# Editing a nanobody against a HigA family antidote protein

The target is the HigA family addiction module antidote protein of Azospirillum thermophilum.

Target sequence: MIGPNPPVHPGEILREEFLVPLNLTAYAVARDCHVPRTRIERLSRCEGPVTADTALRLGRYFGTGPEFWMNLQSLYDLAMAAQAATDIGAIAPRAA

Starting nanobody, numbered sequentially along its chain: EVQLVESGGGLVQAGGSLRLSCVASGITSRPFYGAWYRQPPGNERDWVATILLTSIYYADSVKGRFTVSRDNAKNTLYLQMNSLEPEDTATYYCWDLDNDIWGQGTLVTVSS

A model of the two together, with the target as the first chain:
């Protein structure tokens, strides 16, 4: 098992770990991160990935660094892909 | 450069308890976001628990018996393991989310 089941979307982390505890709206974050309001609102509703541009801005704004957000996105993508794929185990490792 | 060191493993009787520690060195001022994994003898590494800022997730096999916590001042994650069973015998590893690095592991042996 790669990680949490069901997989945790980075938007859930944004909402539950940052927005709610800090009493911040997606609107306020978007304003201060200099992005359209809908970018942060959609992300907080788990509607699309964290892009590198968003990761840089959120990383600076929340003091996590951009890698925090990109790594969350990577783990989510891997978990979702692993659940969808049925033939990964049939791949023989090269030179193993 | 960040390094992780696990400790607290050992031999314990079934039904007993252990507390594992994972100390991160070289960490910045951020919270330690991480996870615990375990590798039973002769088996693949398997996920145990994940701790983020406020959320903690557990594998079904350990829910109610294991608890993860964090001490930000010491950059340390803990894994409190209660009601241990022989099936919990494994090398336990911690993992740092931000840097994608692993510790060397600490062996837990649970005897019946």
């Amino acid at each position: 098992m790669i990680g949490p089941n069901p997989p945790v979307h980075p938007g859930e982390i944004l909402r539950e770990e940052f927005l709610v505890p800090l009493n911040l709206t997606a609107y306020a974050v978007a304003r201060d991160c200099h992005v359209p309001r809908t970018r942060i609102e959609r992300l907080s509703r788990c509607e699309g990935p964290v892009t590198a541009d968003t990761a840089l801005r959120l990383g600076r704004y929340f003091g996590t660094g951009p890698e925090f957000w990109m790594n969350l996105q990577s783990l989510y993508d891997l978990a979702m892909a692993a659940q969808a794929a049925t033939d990964i185990g049939a791949i023989a490792p090269r030179a193993a | 450069e960040v390094q992780l060191v696990e400790s607290g493993g050992g031999l314990v009787q079934a039904g007993g308890s252990l507390r594992l520690s994972c100390v991160a060195s070289g960490i910045t001022s951020r919270p330690f976001y991480g996870a615990w994994y375990r590798q039973p003898p002769g088996n693949e590494r398997d996920w145990v628990a994940t701790i983020l800022l406020t959320s903690i997730y557990y594998a079904d096999s350990v829910k109610g018996r294991f608890t993860v916590s964090r001490d930000n001042a010491k950059n340390t994650l803990y894994l409190q393991m209660n009601s241990l069973e022989p099936e919990d015998t494994a090398t336990y590893y911690c993992w740092d989310l931000d840097n994608d690095i692993w510790g060397q592991g600490t062996l837990v042996t649970v005897s019946s």

No binder here has been made or assayed, and all structures and outcomes are computed predictions.

## Y to Q at position 33, L to I at position 53

The binder's Y33, in CDR1, rests against target F68. Its L53, in CDR2, touches target E17 and hydrogen-bonds to it through the backbone. Is replacing both good or bad for binding?

Prediction: Bad. The model cannot place this candidate reliably, and neither edit can be blamed alone. The starting design remains the incumbent, the best so far.

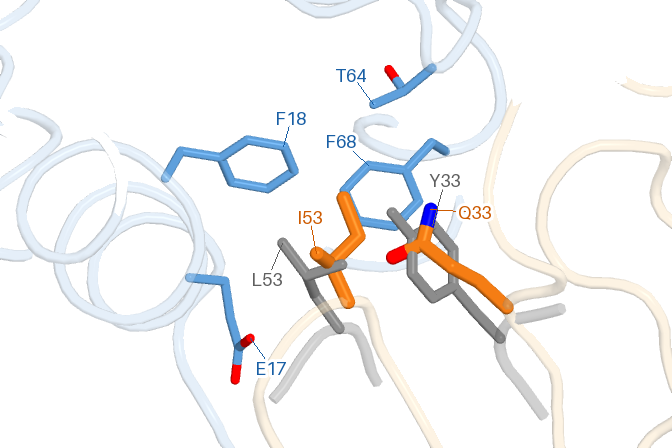
Binder positions 33 and 53 edited to Q and I near target E17 and F68, with old side chains gray, new ones orange and target residues blue. Only one of the repeated predictions is pictured each time, with dashes for its possible hydrogen bonds; the text follows the consensus of the predictions, so the two can differ.

## S to I at position 55

In CDR2, binder S55 hydrogen-bonds to target E17 through both side chain and backbone. You need a binder at least as good as the incumbent. Does isoleucine clear that bar?

Prediction: Yes, and surpasses it. I55 keeps the backbone bond and lies against target E16 and E17, while binder Y57 reaches target I13. The added packing probably outweighs the lost hydroxyl. The edit is kept.

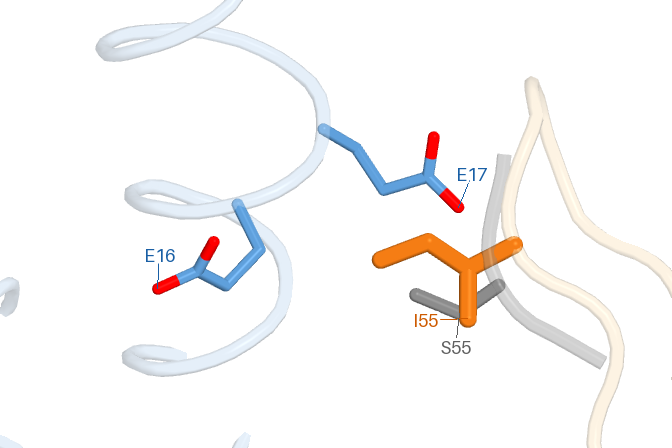
S to I at position 55, beside target E16 and E17.

## R to Y at position 30

Binder R30, in CDR1, makes no lasting contact with the target. Does tyrosine make the association less stable?

Prediction: Yes, it becomes less stable. Y30 finds no steady partner either, so the contacts leave the loss unexplained.

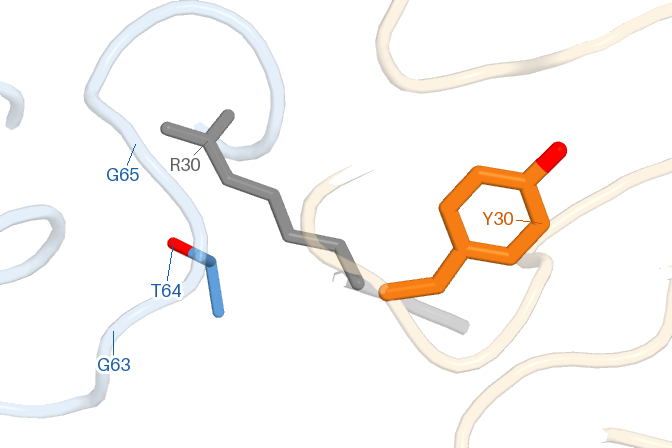
R to Y at position 30, near target G63, T64 and G65.

## R to F at position 30, I to R at position 55

Binder R30 has no regular partner, while I55 lies against target E16 and E17. What is the net effect of editing both?

Prediction: A large gain in binding. R55 keeps the backbone bond to target E17 and forms salt bridges with target E12 and E16. F30 makes no steady contact, but binder F32 now meets target F18, T64 and F68, as some packing elsewhere lapses. A positive charge beside these glutamates is a plausible cause, though neither edit is isolated. Both carry forward.

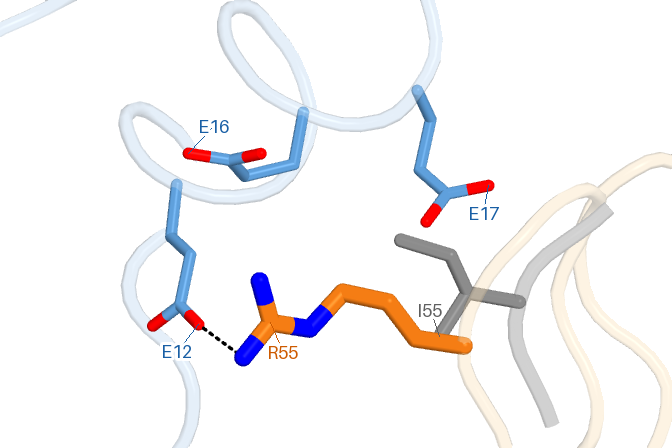
I to R at position 55, with target E12, E16 and E17.

## Y to D at position 57, D to Q at position 98

Binder Y57, in CDR2, covers target P4 and V8; D98, in CDR3, touches target F68. Is this pair of edits good or bad for binding?

Prediction: Very bad. D57 only grazes target P4. Q98 still touches target F68, but binder F32 loses its contacts. Trading a ring for a small charged group on a nonpolar patch probably contributes.

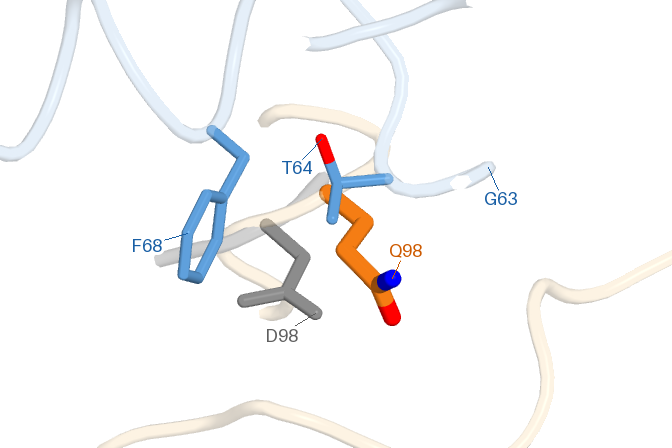
D to Q at position 98, near target G63, T64 and F68.

## L to W at position 53, D to P at position 98

Binder L53 bonds to target E17 through its backbone, and D98 leans on target F68. Does this candidate at least equal the incumbent?

Prediction: No, it falls short. W53 adds packing against target E17, P21 and L22, while P98 adds target E67 and a backbone bond to target N71. Binder Y33 leaves target L75. Proline might strain the loop, but the contacts offer no clear cause.

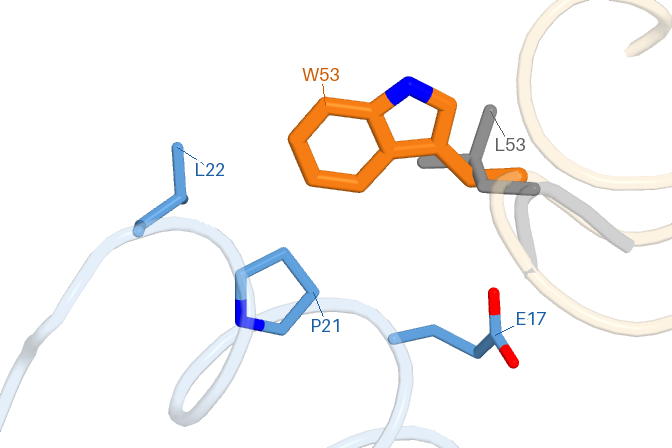
L to W at position 53, with target E17, P21 and L22.

## L to F at position 97

Binder L97, in CDR3, nestles against target F68, N71 and L72, with a backbone bond to N71. Does phenylalanine destabilize the complex?

Prediction: Yes, greatly. F97 keeps those partners, but binder Y33 loses target L75 and framework Y37 loses its bond to the backbone of target I2. The larger ring may push the binder out of position.

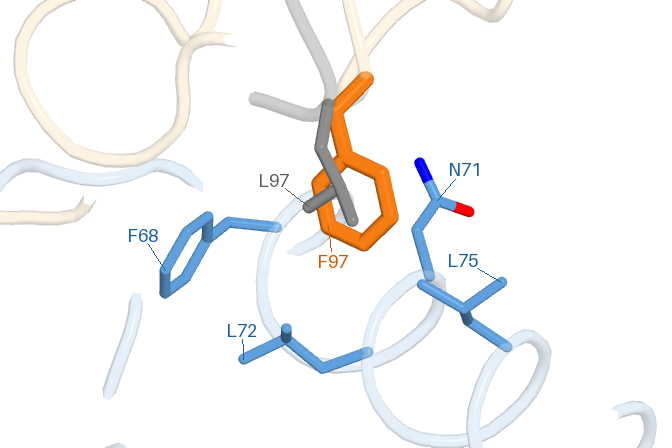
L to F at position 97, among target F68, N71, L72 and L75.

## D to Q at position 98, D to N at position 100

In CDR3, binder D98 touches target F68 and D100 brushes target N71. What is the net effect of making both neutral?

Prediction: A net loss in binding. N100 stays peripheral, while Q98 moves to target T64 and hydrogen-bonds to its backbone. Binder F32 loses target F18, T64 and F68, suggesting that Q98 and F32 compete for space.

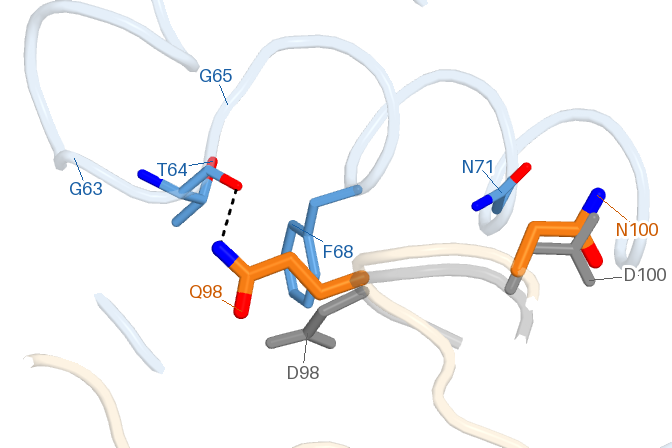
Positions 98 and 100 edited to Q and N, near target T64, F68 and N71.

## Y to R at position 57

Binder Y57 lays its ring on target P4 and V8. Is arginine good or bad for binding?

Prediction: Very bad. No dependable binding arrangement emerges. This patch seems to favor tyrosine's flat ring over either charge.

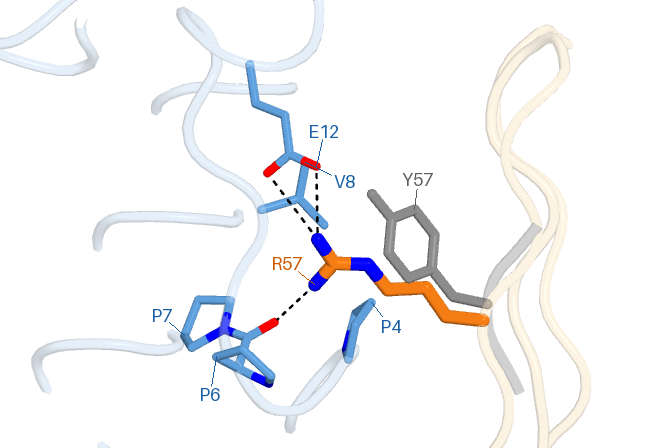
Y to R at position 57, near target P4, V8 and E12.

## D to Y at position 98

Binder D98 sits against target F68. Is a candidate with tyrosine here at least as good as the incumbent?

Prediction: No, it falls far short. Y98 touches target T64 and F68 and bonds to the T64 backbone, but binder F32 again loses its contacts. Crowding is the likely reason.

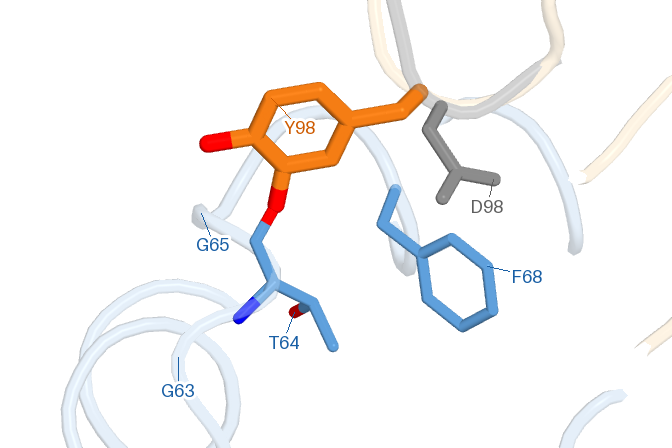
D to Y at position 98, beside target T64 and F68.

## Y to F at position 33, L to F at position 52

Binder Y33 now touches target L72 and L75, and L52, in CDR2, meets target I13 and E17. Do two phenylalanines make the association less stable?

Prediction: Yes, much less stable. F33 keeps only target L75, while F52 retains leucine's partners. The missing hydroxyl or the extra bulk could be responsible; this candidate cannot separate them.

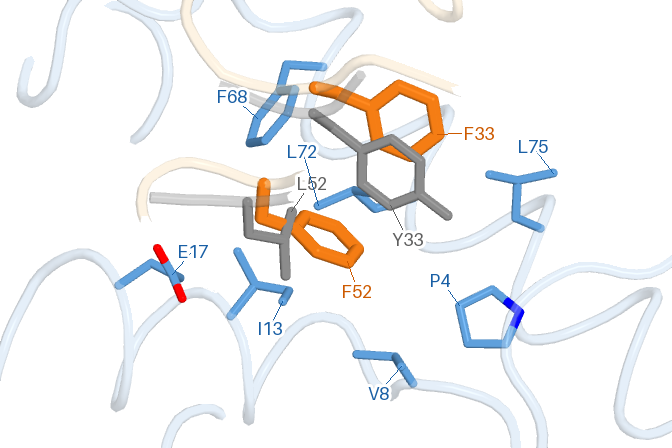
Positions 33 and 52 edited to F, near target I13, E17, L72 and L75.

## F to L at position 32

Binder F32, in CDR1, spans target F18, T64 and F68. What is the net effect of leucine?

Prediction: A net gain in binding. L32 touches only target F68, but other binder residues engage: Y37 packs against target I2, framework D46 bonds to the backbone of target M1, and W95 regains target L75. The smaller side chain may let the whole binder settle better. This candidate becomes the incumbent.

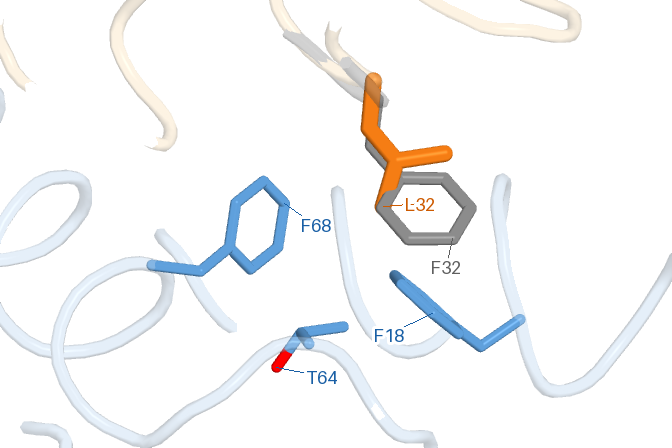
F to L at position 32, with target F18, T64 and F68.

## D to E at position 98, D to N at position 100

Binder D98 still touches target F68, and D100 skims target N71. Are these edits good or bad for binding?

Prediction: Neither. E98 keeps target F68 and adds a backbone bond to target N71, while N100 has no steady partner. Binder T54 and W95 lose some packing, perhaps offsetting that bond. The incumbent stays.

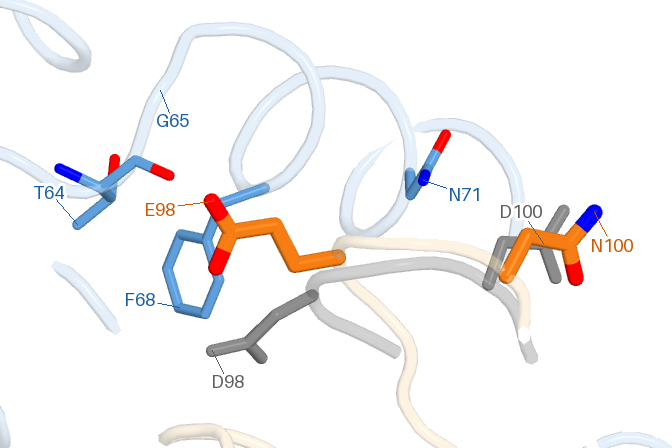
Positions 98 and 100 edited to E and N, near target F68 and N71.

## D to K at position 100

Binder D100 has only marginal contact with target N71. Does lysine clear the bar set by the incumbent?

Prediction: No, it falls far short. K100 is just as marginal, though neighboring binder W95 loses target L75. The positive charge may disturb CDR3, but the contacts hardly explain so large a drop.

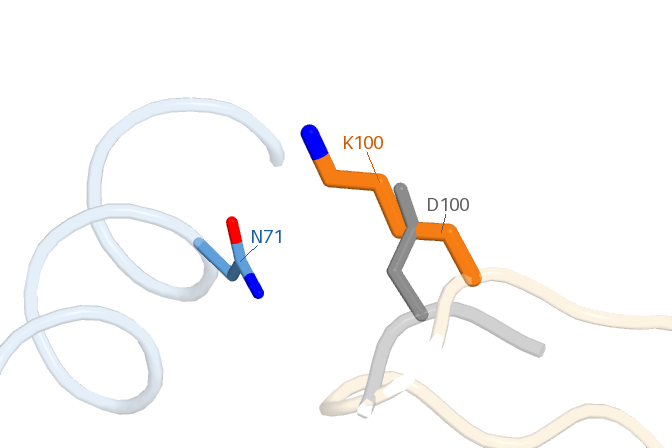
D to K at position 100, near target N71.

## D to Q at position 98, D to N at position 100, alongside L32

Binder D98 and D100 lie by target F68 and N71, respectively. With leucine now at position 32, does this pair of edits destabilize the complex?

Prediction: No, stability is about the same. Q98 bonds to the backbone of target T64 while keeping F68, and N100 remains peripheral. The same pair was unfavorable alongside F32, so leucine probably leaves glutamine more room. The incumbent is retained.

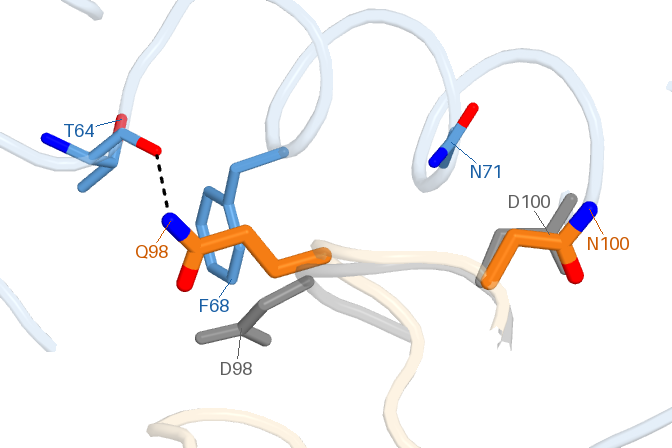
Positions 98 and 100 edited to Q and N, with target T64, F68 and N71.

## D to N at position 100

Binder D100 just reaches target N71. What is the net effect of asparagine alone?

Prediction: No net effect on binding. N100 makes the same faint contact, suggesting that a negative charge is dispensable here. The incumbent keeps D100.

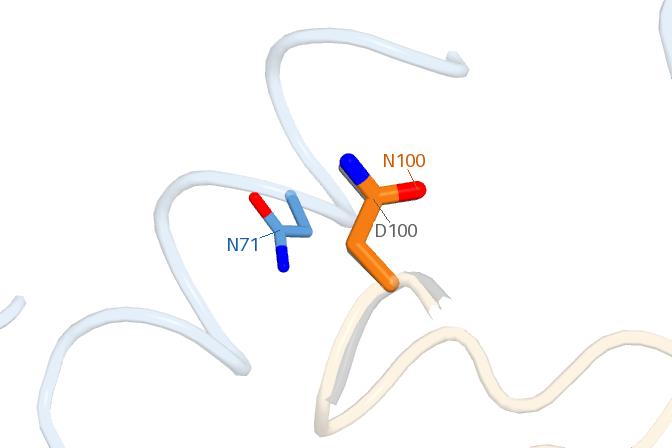
D to N at position 100, beside target N71.

## T to N at position 54, Y to E at position 57

Binder T54, in CDR2, hydrogen-bonds to target E17 and the backbone of target E16. Y57 covers target P4 and V8 and now bonds to target E12. Is replacing both good or bad for binding?

Prediction: Very bad. N54 keeps only its backbone bond to target E17, E57 has no stable contact, and binder L53 loses its bond to E17. Either edit may contribute, with E57 possibly repelled by target E12.

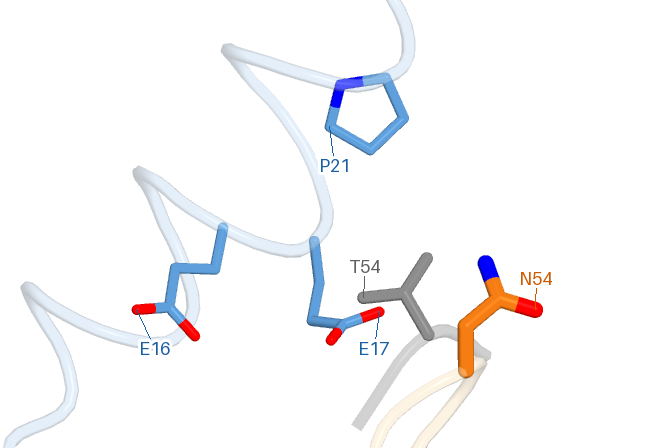
T to N at position 54, near target E16, E17 and P21.

## D to E at position 98

Binder D98 rests on target F68. Does glutamate alone at least equal the incumbent?

Prediction: Yes, it matches it. E98 keeps that contact and adds a backbone bond to target N71, while binder T54 stops packing against target E17. These changes may cancel, and the incumbent stands.

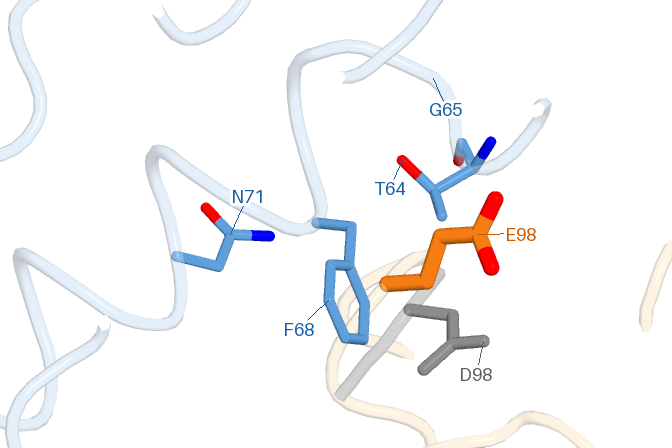
D to E at position 98, near target T64, F68 and N71.

## What this target wants from a binder

The best design carries R to F at position 30, F to L at position 32 and S to R at position 55. It is predicted to bind far better than the start, with a confidently modelled interface.

Final sequence: EVQLVESGGGLVQAGGSLRLSCVASGITSFPLYGAWYRQPPGNERDWVATILLTRIYYADSVKGRFTVSRDNAKNTLYLQMNSLEPEDTATYYCWDLDNDIWGQGTLVTVSS

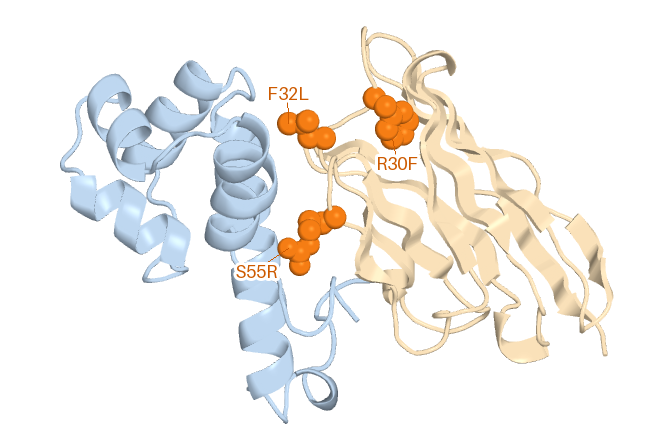
The final complex, with the target pale blue, the binder pale orange and side chains that differ from the start as orange spheres.

The predictions favor a CDR2 that complements the target's glutamates: R55 pairs with target E12 and E16, while T54 and the loop's backbone hydrogen-bond to target E17. Arginine arrives together with F30, so its individual contribution is uncertain. Binder L52 covers target I13, and Y57 suits target P4 and V8; every candidate placing a charge at 57 fares far worse.

Around target F68, L72 and L75, the models favor hydrophobic side chains that fit without crowding: leucine at binder positions 32 and 97, supported by Y33 and W95. Framework Y37, D46 and W47 hold the target's N terminus, though no edit probes them.

Alongside L32, the predictions tolerate glutamate at 98, asparagine at 100, or that asparagine with glutamine at 98. They disfavor tyrosine at 30, phenylalanine at 97, lysine at 100 and, at least alongside F32, tyrosine at 98. Above all, they favor a good fit across the interface over extra contacts at any single position.